Q: The target is D-dopachrome decarboxylase from Branchiostoma, and the binder is a nanobody of 120 residues. Both are numbered sequentially along the chains given here.

Target sequence: MPLAHIKTNLSPDQFSDDFMKETSQMIAELLEKEEWRVTVHVDAGQRMLRAGSFEPYIQFEIAAIKSFDDEADKEKYSKAFFDYLSEKLPVKYDRIVVIFHRLASEDVGIKGTLNSILVKK

Starting nanobody: QVQLQESGGGLVQAGGSLRLSCAASGSVSTIGIYGWYRQAPGKQRELVAHSPKYAPPEYADSVKGRFTISRDNAKNTVYLQMNSLKPEDTAVYYCNAKDFLSRDGRQEYWGQGTQVTVSS

Structure prediction before any mutation:
């Protein structure tokens, strides 16, 4: 259940449907999760000040179950996300922040119950 | 649907080299990860190397610095260059492909395996 949230001062027109689909596929392949489990949410056009500058900035937050337990894995993912975002969008490498959120299976509600209950039964 | 065909196995003396090939055919455009696994007699199948799409190749500790995974995208072929071979590298080597983009199709594919035997 990867949940990706892009928060940025970049214009909404930087985020086409093709970008949304490509980002979903990139996340699925990088995290080795089936794409139908991926959500991509973009908050564009936000007022953001980073390091005293209003220049383009991206805060990429991603939450997942069991994907972020290992520091070495997260370092690999961080580099992949930095490379991907700086290639696809007009943002400098030093104006990207990636934040990983570890989700417990019991903290995720789905199908009217908990993910932890579904995987046990 | 994806088919994987391994080749290049055989008998080699310790310290020698072999290059394994895996030709992929079928619906290969959605494959995100190619890898090599091996299984020695009486042991479980273990990862040797894999090549993710969005990250550098990764290797088992026992083969780091001796083995290299690579791809020829024009031929849809994945290679395992095995140098400085040791008797403990003796195993059946399997090509593996993973597809994370298919919702309703088979998501993991295996080749038939190729025997590598390293003599003292």
């Amino acid at each position: 259940m990867p949940l990706a949230h892009i928060k940025t001062n970049l214009s909404p027109d930087q985020f086409s449907d093709d970008f949304m689909k490509e980002t979903s596929q990139m996340i699925a392949e990088l995290l080795e999760k089936e794409e139908w489990r991926v959500t991509v949410h973009v908050d564009a056009g936000q007022r953001m000040l980073r390091a005293g500058s209003f220049e383009p900035y991206i805060q990429f937050e991603i939450a997942a179950i069991k994907s972020f337990d290992d520091e070495a894995d997260k370092e690999k993912y961080s580099k992949a996300f930095f490379d991907y975002l700086s290639e696809k969008l007009p943002v400098k490498y030093d104006r990207i922040v990636v934040i990983f959120h570890r989700l417990a299976s019991e903290d995720v509600g789905i199908k009217g119950t908990l993910n932890s209950i579904l995987v046990k039964k | 649907q994806v088919q994987l065909q391994e080749s290049g196995g055989g008998l080699v003396q310790a310290g020698g080299s072999l290059r394994l090939s895996c030709a992929a055919s079928g619906s290969v455009s959605t494959i995100g990860i190619y890898g090599w696994y091996r299984q020695a007699p009486g042991k479980q199948r273990e990862l040797v190397a894999h090549s993710p799409k969005y990250a550098p190749p990764e290797y088992a500790d026992s083969v780091k610095g001796r083995f290299t995974i690579s791809r020829d995208n024009a031929k849809n072929t994945v290679y395992l260059q095995m140098n400085s071979l040791k008797p403990e590298d003796t195993a059946v080597y399997y090509c593996n492909a993973k597809d994370f983009l298919s919702r309703d199709g088979r998501q993991e594919y295996w080749g038939q395996g190729t025997q590598v035997t390293v003599s003292s």

How does the starting design sit on the target?

A: It is modelled against a strongly acidic patch: the helix carrying Glu22, Gln25, Met26, Glu29 and Leu30, the loop from Glu32 to Glu35, and Lys76 and Tyr84 on neighbouring helices. In the binder's CDR1, Ile33 lies against target Glu32. In CDR2, Lys53 forms a salt bridge with Glu29, Tyr54 covers Met26 and Glu29, Ala55 touches Lys76, and Glu58 forms a salt bridge with Lys76. In CDR3, Phe100 rests on Glu32 and Lys33 while its backbone hydrogen-bonds to the backbone of Glu35. Leu101 sits among Gln25, Glu29 and Glu35, Arg103 lies on Trp36, and Gln107 hydrogen-bonds to Glu34.

Q: How firm is all this?

A: The structures are computed, and so is every verdict on binding, which reflects how a structure prediction model rated the interface. Nothing here is a measurement.

Q: Take the starting design as the template. How does the variant with Glu58Phe in CDR2 and Leu101Tyr in CDR3 bind by comparison?

A: It is predicted to bind far more weakly than the template, which stays as it was. Glu58 had paired with target Lys76, and Leu101 had nestled among Gln25, Glu29 and Glu35. The model finds no dependable placement for the variant. Phenylalanine carries no charge to offer Lys76, which may contribute, though the two mutations can't be separated.

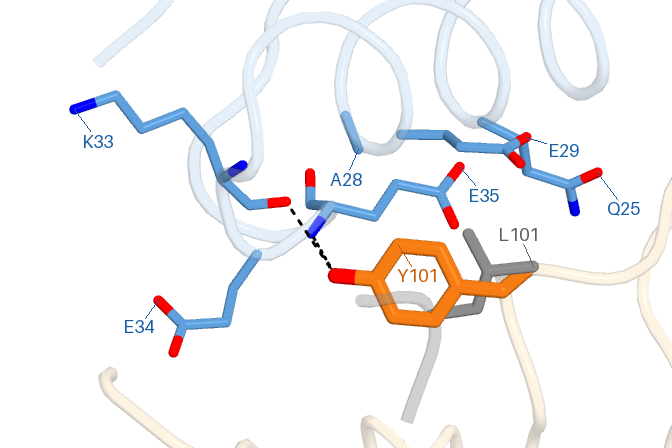
Close-up of Leu101Tyr, with the old side chain in gray, the new one in orange and target residues including Gln25, Glu29 and Glu35 in blue. In every panel, a dashed line is a polar contact in that particular model; the text follows the consensus of the predictions, so the two can differ.

Q: Where does the variant with Tyr54Trp in CDR2 and Arg106Ala in CDR3 land relative to the template?

A: Above it, by prediction, so both mutations are carried forward into a new template. Tyr54 had covered Met26 and Glu29. Trp54 reaches Met26, Leu30 and Tyr84, and hydrogen-bonds to Glu29. Arg106 had no lasting contact, whereas Ala106 lies on Glu34 and hydrogen-bonds to it through its own backbone. Arg103 lets go of Trp36, and Gln107 no longer rests on Glu34. Tryptophan's larger aromatic surface plausibly helps, but the gain belongs to the pair.

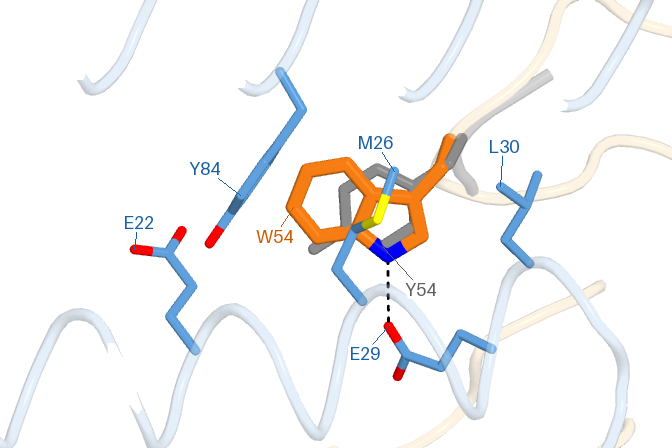
Close-up of Tyr54Trp beside target residues Met26, Glu29, Leu30 and Tyr84.

Q: Is Gly32Thr in CDR1, together with Trp54Tyr, something I'd regret ordering, binding-wise?

A: Probably; binding is predicted to get much worse, and the template stands. Gly32 had only grazed target Glu29, while Trp54 held Met26, Leu30, Tyr84 and Glu29. With both changed, the predicted pose can't be trusted, so the new contacts are unknown. Threonine adds bulk where glycine had no side chain, a possible source of trouble.

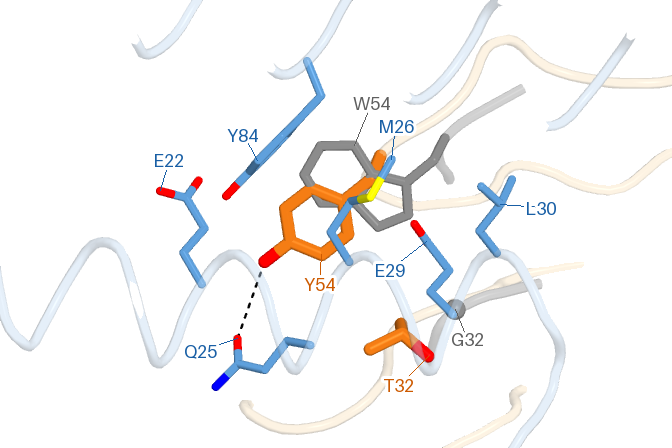
Close-up of Trp54Tyr and Gly32Thr, with target residues including Met26, Glu29, Leu30 and Tyr84.

Q: What happens to affinity for the target when Phe100Leu and Gly105Val, both in CDR3, are introduced?

A: Affinity is predicted to fall sharply, so neither is kept. Phe100 had covered Glu32 and Lys33, with its backbone bonded to that of Glu35; Gly105 had made only slight contact with Glu34. No reliable arrangement emerges for the variant. Leucine is still nonpolar but lacks the aromatic ring, which may matter on this charged loop.

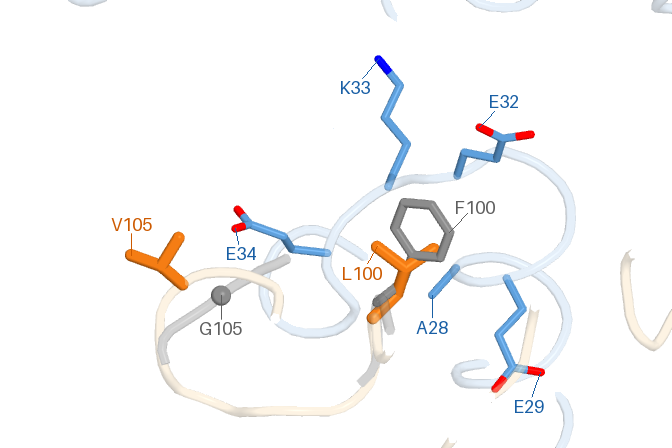
Close-up of Phe100Leu and Gly105Val near target residues Glu32, Lys33 and Glu34.

Q: How would binding shift if the template took on Gly32Ser and Leu101Ser?

A: It would likely weaken a great deal, according to the model, and the template remains. Here the contacts can be read. Ser32 gains a hydrogen bond to target Glu29, and Lys98 a salt bridge with Glu32. But Ser101 holds nothing steadily, the binder shifts, Lys53 loses its salt bridge with Glu29, and Trp54 loses both its hydrogen bond to Glu29 and its hold on Tyr84. Serine is probably too small and polar to replace Leu101's nonpolar contact.

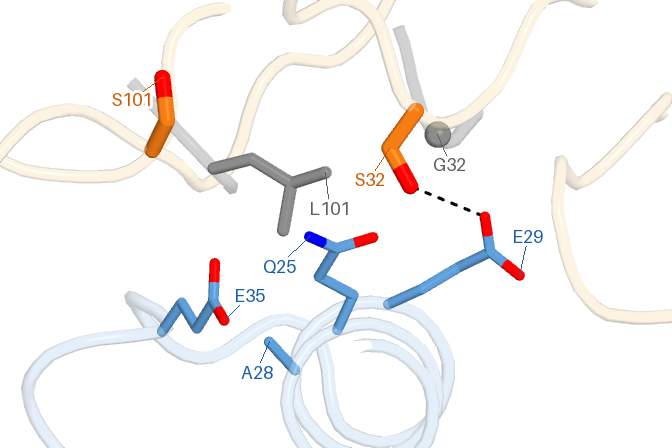
Close-up of Leu101Ser and Gly32Ser, with target residues Gln25, Ala28, Glu29 and Glu35.

Q: Describe how the variant with Ile33Glu in CDR1 and Leu101Phe in CDR3 binds compared with the template.

A: It is predicted to bind far more weakly, and the template is unchanged. Ile33 had lain against Glu32, and Leu101 among Gln25, Glu29 and Glu35. The model can't place the variant with any assurance. Glu33 would bring negative charge towards a target residue that is already negative, so repulsion is a likely contributor.

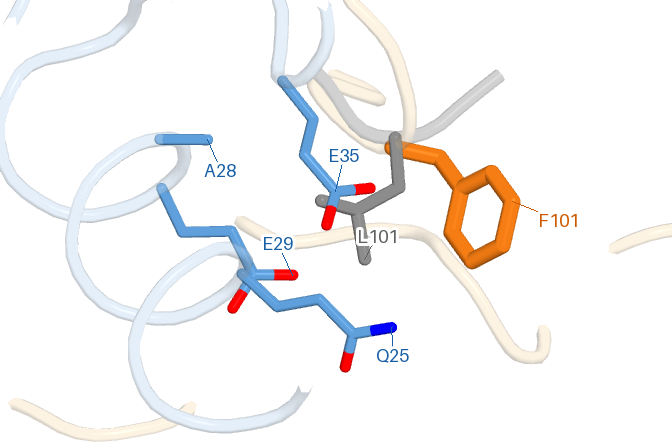
Close-up of Leu101Phe, laid onto the earlier design's pose, with target residues Gln25, Ala28, Glu29 and Glu35.

Q: Where does the variant with Trp54Ala and Leu101Tyr land?

A: Well below the template, by prediction, so both are dropped. Trp54 had supplied the hydrogen bond to Glu29 and broad contact with Met26, Leu30 and Tyr84. Alanine is too small to cover that area, which may be part of the problem. Leu101 changes too, and with no trustworthy pose the shares can't be divided.

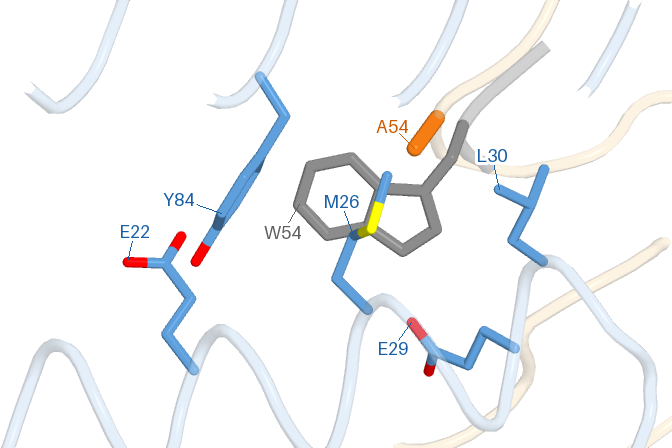
Close-up of Trp54Ala, laid onto the earlier design's pose, with target residues including Met26, Glu29, Leu30 and Tyr84.

Q: Would I regret ordering Gly32Leu with Leu101Arg?

A: Probably; binding is predicted to get much worse, and the template holds. Arg101 might look attractive beside Glu29 and Glu35, since the charges are opposite. Yet the model reaches no settled pose, so no new salt bridge can be claimed. Perhaps a charged side chain poorly replaces leucine's nonpolar one, though Leu32 also adds bulk near Glu29.

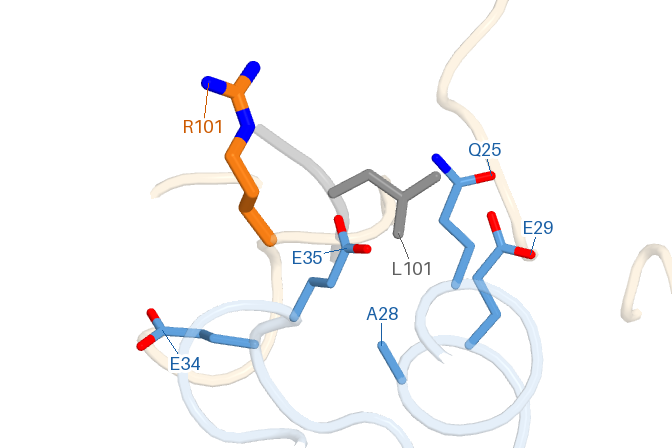
Close-up of Leu101Arg, laid onto the earlier design's pose, with target residues including Gln25, Glu29 and Glu35.

Q: What happens to affinity with Thr30Arg in CDR1 and Trp54Tyr in CDR2?

A: Affinity is predicted to fall, plainly but less drastically than in the other losing variants so far, and the template stays. Arg30 only brushes target Glu29, just as Thr30 did. Tyr54 still covers Met26, Glu29 and Leu30, but the contact with Tyr84 and the hydrogen bond to Glu29 are gone. Tyrosine's smaller ring system probably covers less, although Arg30 isn't ruled out as a cause.

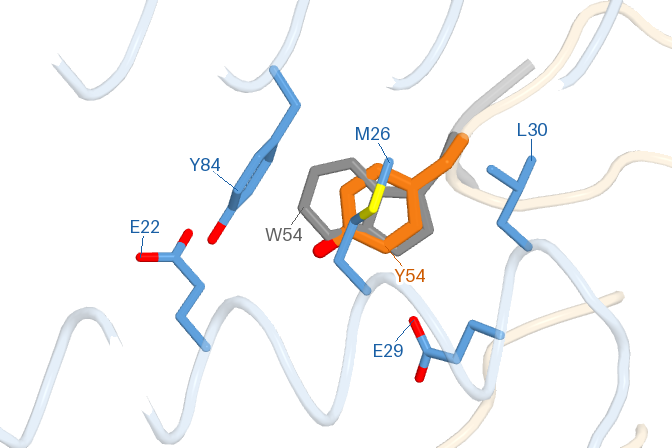
Close-up of Trp54Tyr, with target residues including Met26, Glu29, Leu30 and Tyr84.

Q: How would binding shift with Trp54Leu and Gly105Thr?

A: It would likely weaken severely, the model suggests, and neither mutation is adopted. Leu54 is nonpolar, but it can't make a side-chain hydrogen bond to Glu29 as Trp54 did, and it is smaller. That fits the loss without proving it, because Gly105, close to target Glu34, changes as well and the pose is unreliable.

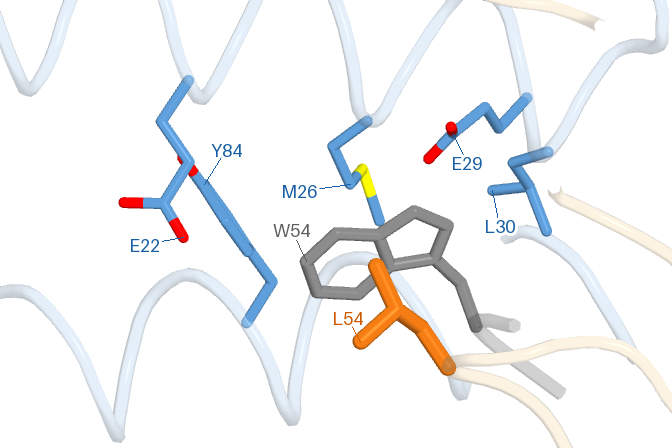
Close-up of Trp54Leu, laid onto the earlier design's pose, with target residues including Met26, Glu29, Leu30 and Tyr84.

Q: How does the variant with Ile33Arg and Lys53Tyr bind compared with the template?

A: Much more weakly, by prediction, so the template keeps Ile33 and Lys53. Arg33 has the charge to suit target Glu32, so charge alone doesn't account for the result. Tyr53, meanwhile, can't replace Lys53's salt bridge with Glu29. The binding pose is too uncertain to show more.

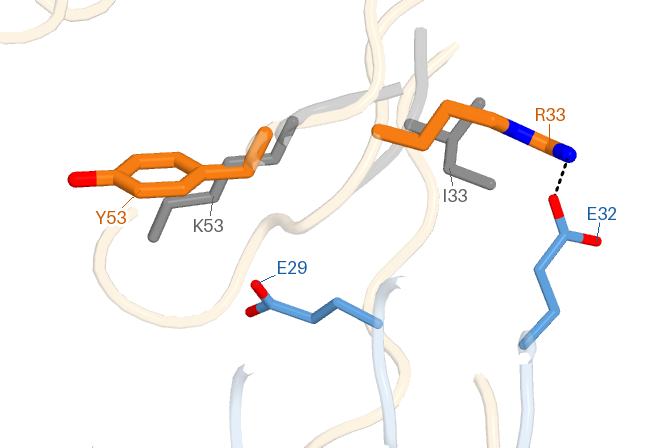
Close-up of Ile33Arg and Lys53Tyr near target residues Glu29 and Glu32.

Q: Where does the variant with Gly32Glu and Lys98Arg, at the start of CDR3, land?

A: Far below the template, as predicted, and it is set aside. Gly32 had skimmed Glu29, and Lys98 had no stable partner in the template. Lys98Arg preserves the positive charge, while Glu32 on the binder adds a negative one near the target's Glu29. Repulsion there is a reasonable suspicion, but the model offers no firm pose to confirm it.

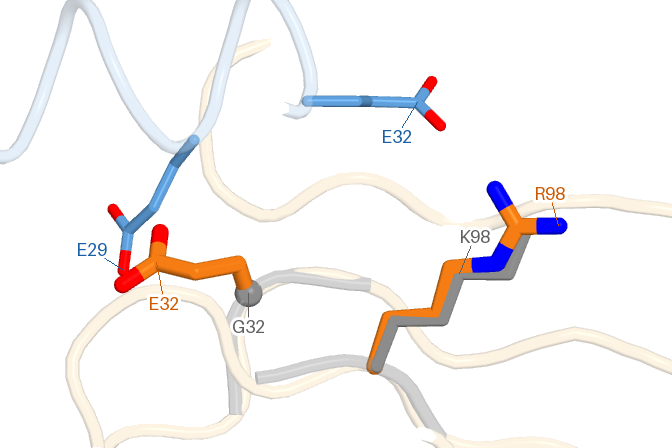
Close-up of Gly32Glu and Lys98Arg, laid onto the earlier design's pose, with target residues Glu29 and Glu32.

Q: Is Lys53Asn with Leu101Gln one to regret?

A: Probably; binding is predicted to get much worse, and the template is retained. Asn53 has no charge with which to keep the salt bridge to target Glu29, and Gln101 puts a polar group where leucine had met Gln25, Glu29 and Glu35. Either loss could matter, and the unresolved pose doesn't say which.

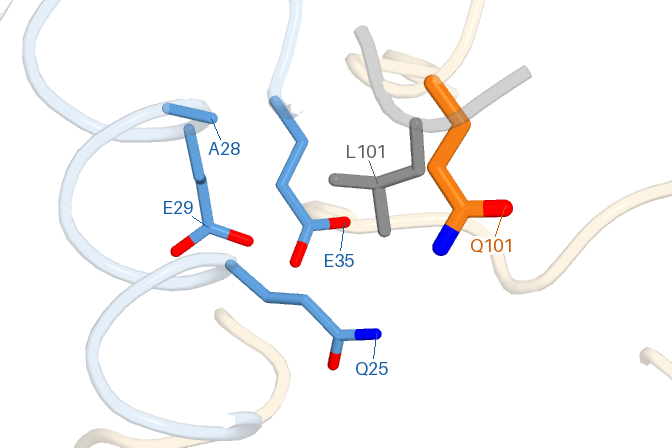
Close-up of Leu101Gln, with target residues Gln25, Ala28, Glu29 and Glu35.

Q: What happens to affinity with Leu101Phe and Gly105Ala?

A: Affinity is predicted to drop steeply, leaving the template in place. Phe101 stays nonpolar but is bulkier than leucine, so fit, not just greasiness, may count among Gln25, Glu29 and Glu35. Ala105 is a small addition beside Glu34. The model gives no solid pose, and the contacts don't explain the size of the fall.

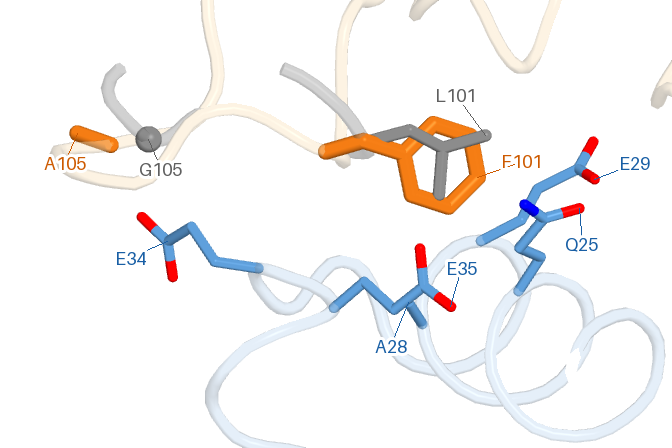
Close-up of Leu101Phe and Gly105Ala, with target residues including Gln25, Glu29, Glu34 and Glu35.

Q: How would binding shift with Pro52Val and Pro56Ala, both in CDR2?

A: It would probably strengthen, on the model's reckoning, so both mutations join the template. Pro52 had no steady contact; Val52 rests on target Glu29. Position 56 has none before or after. Elsewhere, His50 gains a hydrogen bond to Glu32, Lys98 a salt bridge with Glu32, and Trp54 contact with Glu22, while Lys53 gives up its salt bridge with Glu29. Replacing two rigid prolines may let the loop settle differently, but the two effects aren't separated.

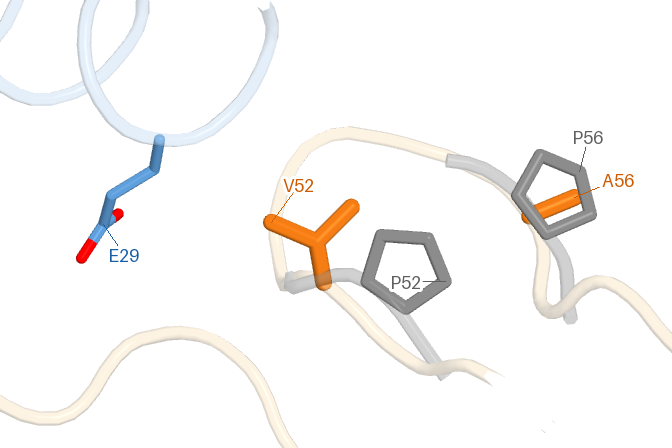
Close-up of Pro52Val and Pro56Ala beside target residue Glu29.

Q: And the variant with Ile33Tyr and Phe100Ser?

A: It is predicted to bind far more weakly than this newest template, which is kept. Ile33 now touches both Glu29 and Glu32, and Phe100 covers Glu32 and Lys33. Ser100 is small and polar and would give up most of that cover, a likely weakness. Tyr33 may add to it, but no credible pose is available to judge.

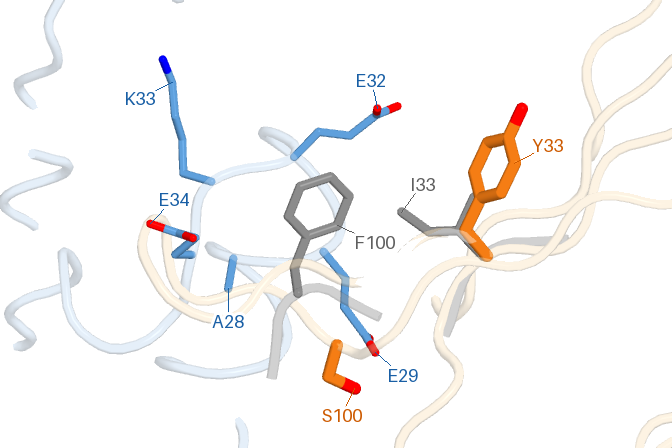
Close-up of Phe100Ser and Ile33Tyr, laid onto the earlier design's pose, with target residues including Glu29, Glu32 and Lys33.

Q: Which design is the overall best, then?

A: The template carrying Tyr54Trp, Arg106Ala, Pro52Val and Pro56Ala. It is predicted to bind far better than the starting design, with a confident modelled interface, though whether it really binds is unknown.

Final nanobody: QVQLQESGGGLVQAGGSLRLSCAASGSVSTIGIYGWYRQAPGKQRELVAHSVKWAAPEYADSVKGRFTISRDNAKNTVYLQMNSLKPEDTAVYYCNAKDFLSRDGAQEYWGQGTQVTVSS

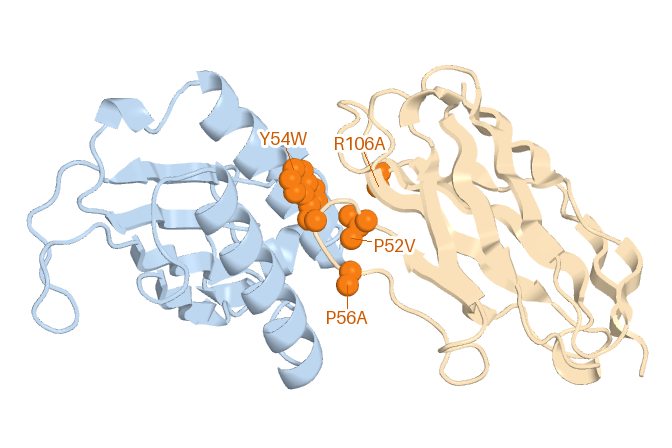
The whole final complex, with the target in pale blue, the binder in pale orange and the side chains that differ from the start as orange spheres.

Q: What does this target want from a binder?

A: The predictions favor a nonpolar core with charges placed around it. At 54, they favor tryptophan, which spans Glu22, Met26 and Tyr84 and hydrogen-bonds to Glu29; tyrosine, leucine and alanine all did worse, always alongside another mutation. At 101, leucine is favored over larger, smaller, polar or charged side chains, and at 100, phenylalanine over leucine or serine. At 33, isoleucine outlasted glutamate, arginine and tyrosine.

For charge, Glu58 suits Lys76, and Lys98 suits Glu32. Lys53 is less clear: its replacements came in losing pairs, yet the best design does without its salt bridge. Val52 and Ala106 add contacts to Glu29 and Glu34, the latter partly through backbone.

What to avoid, with the caution that paired mutations blur the blame, is side chains at Gly32 and Gly105, where every one tried sat in a losing variant, and extra negative charge facing the glutamates. Nor is positive charge a cure-all: arginine at 33 or 101 came with heavy predicted losses.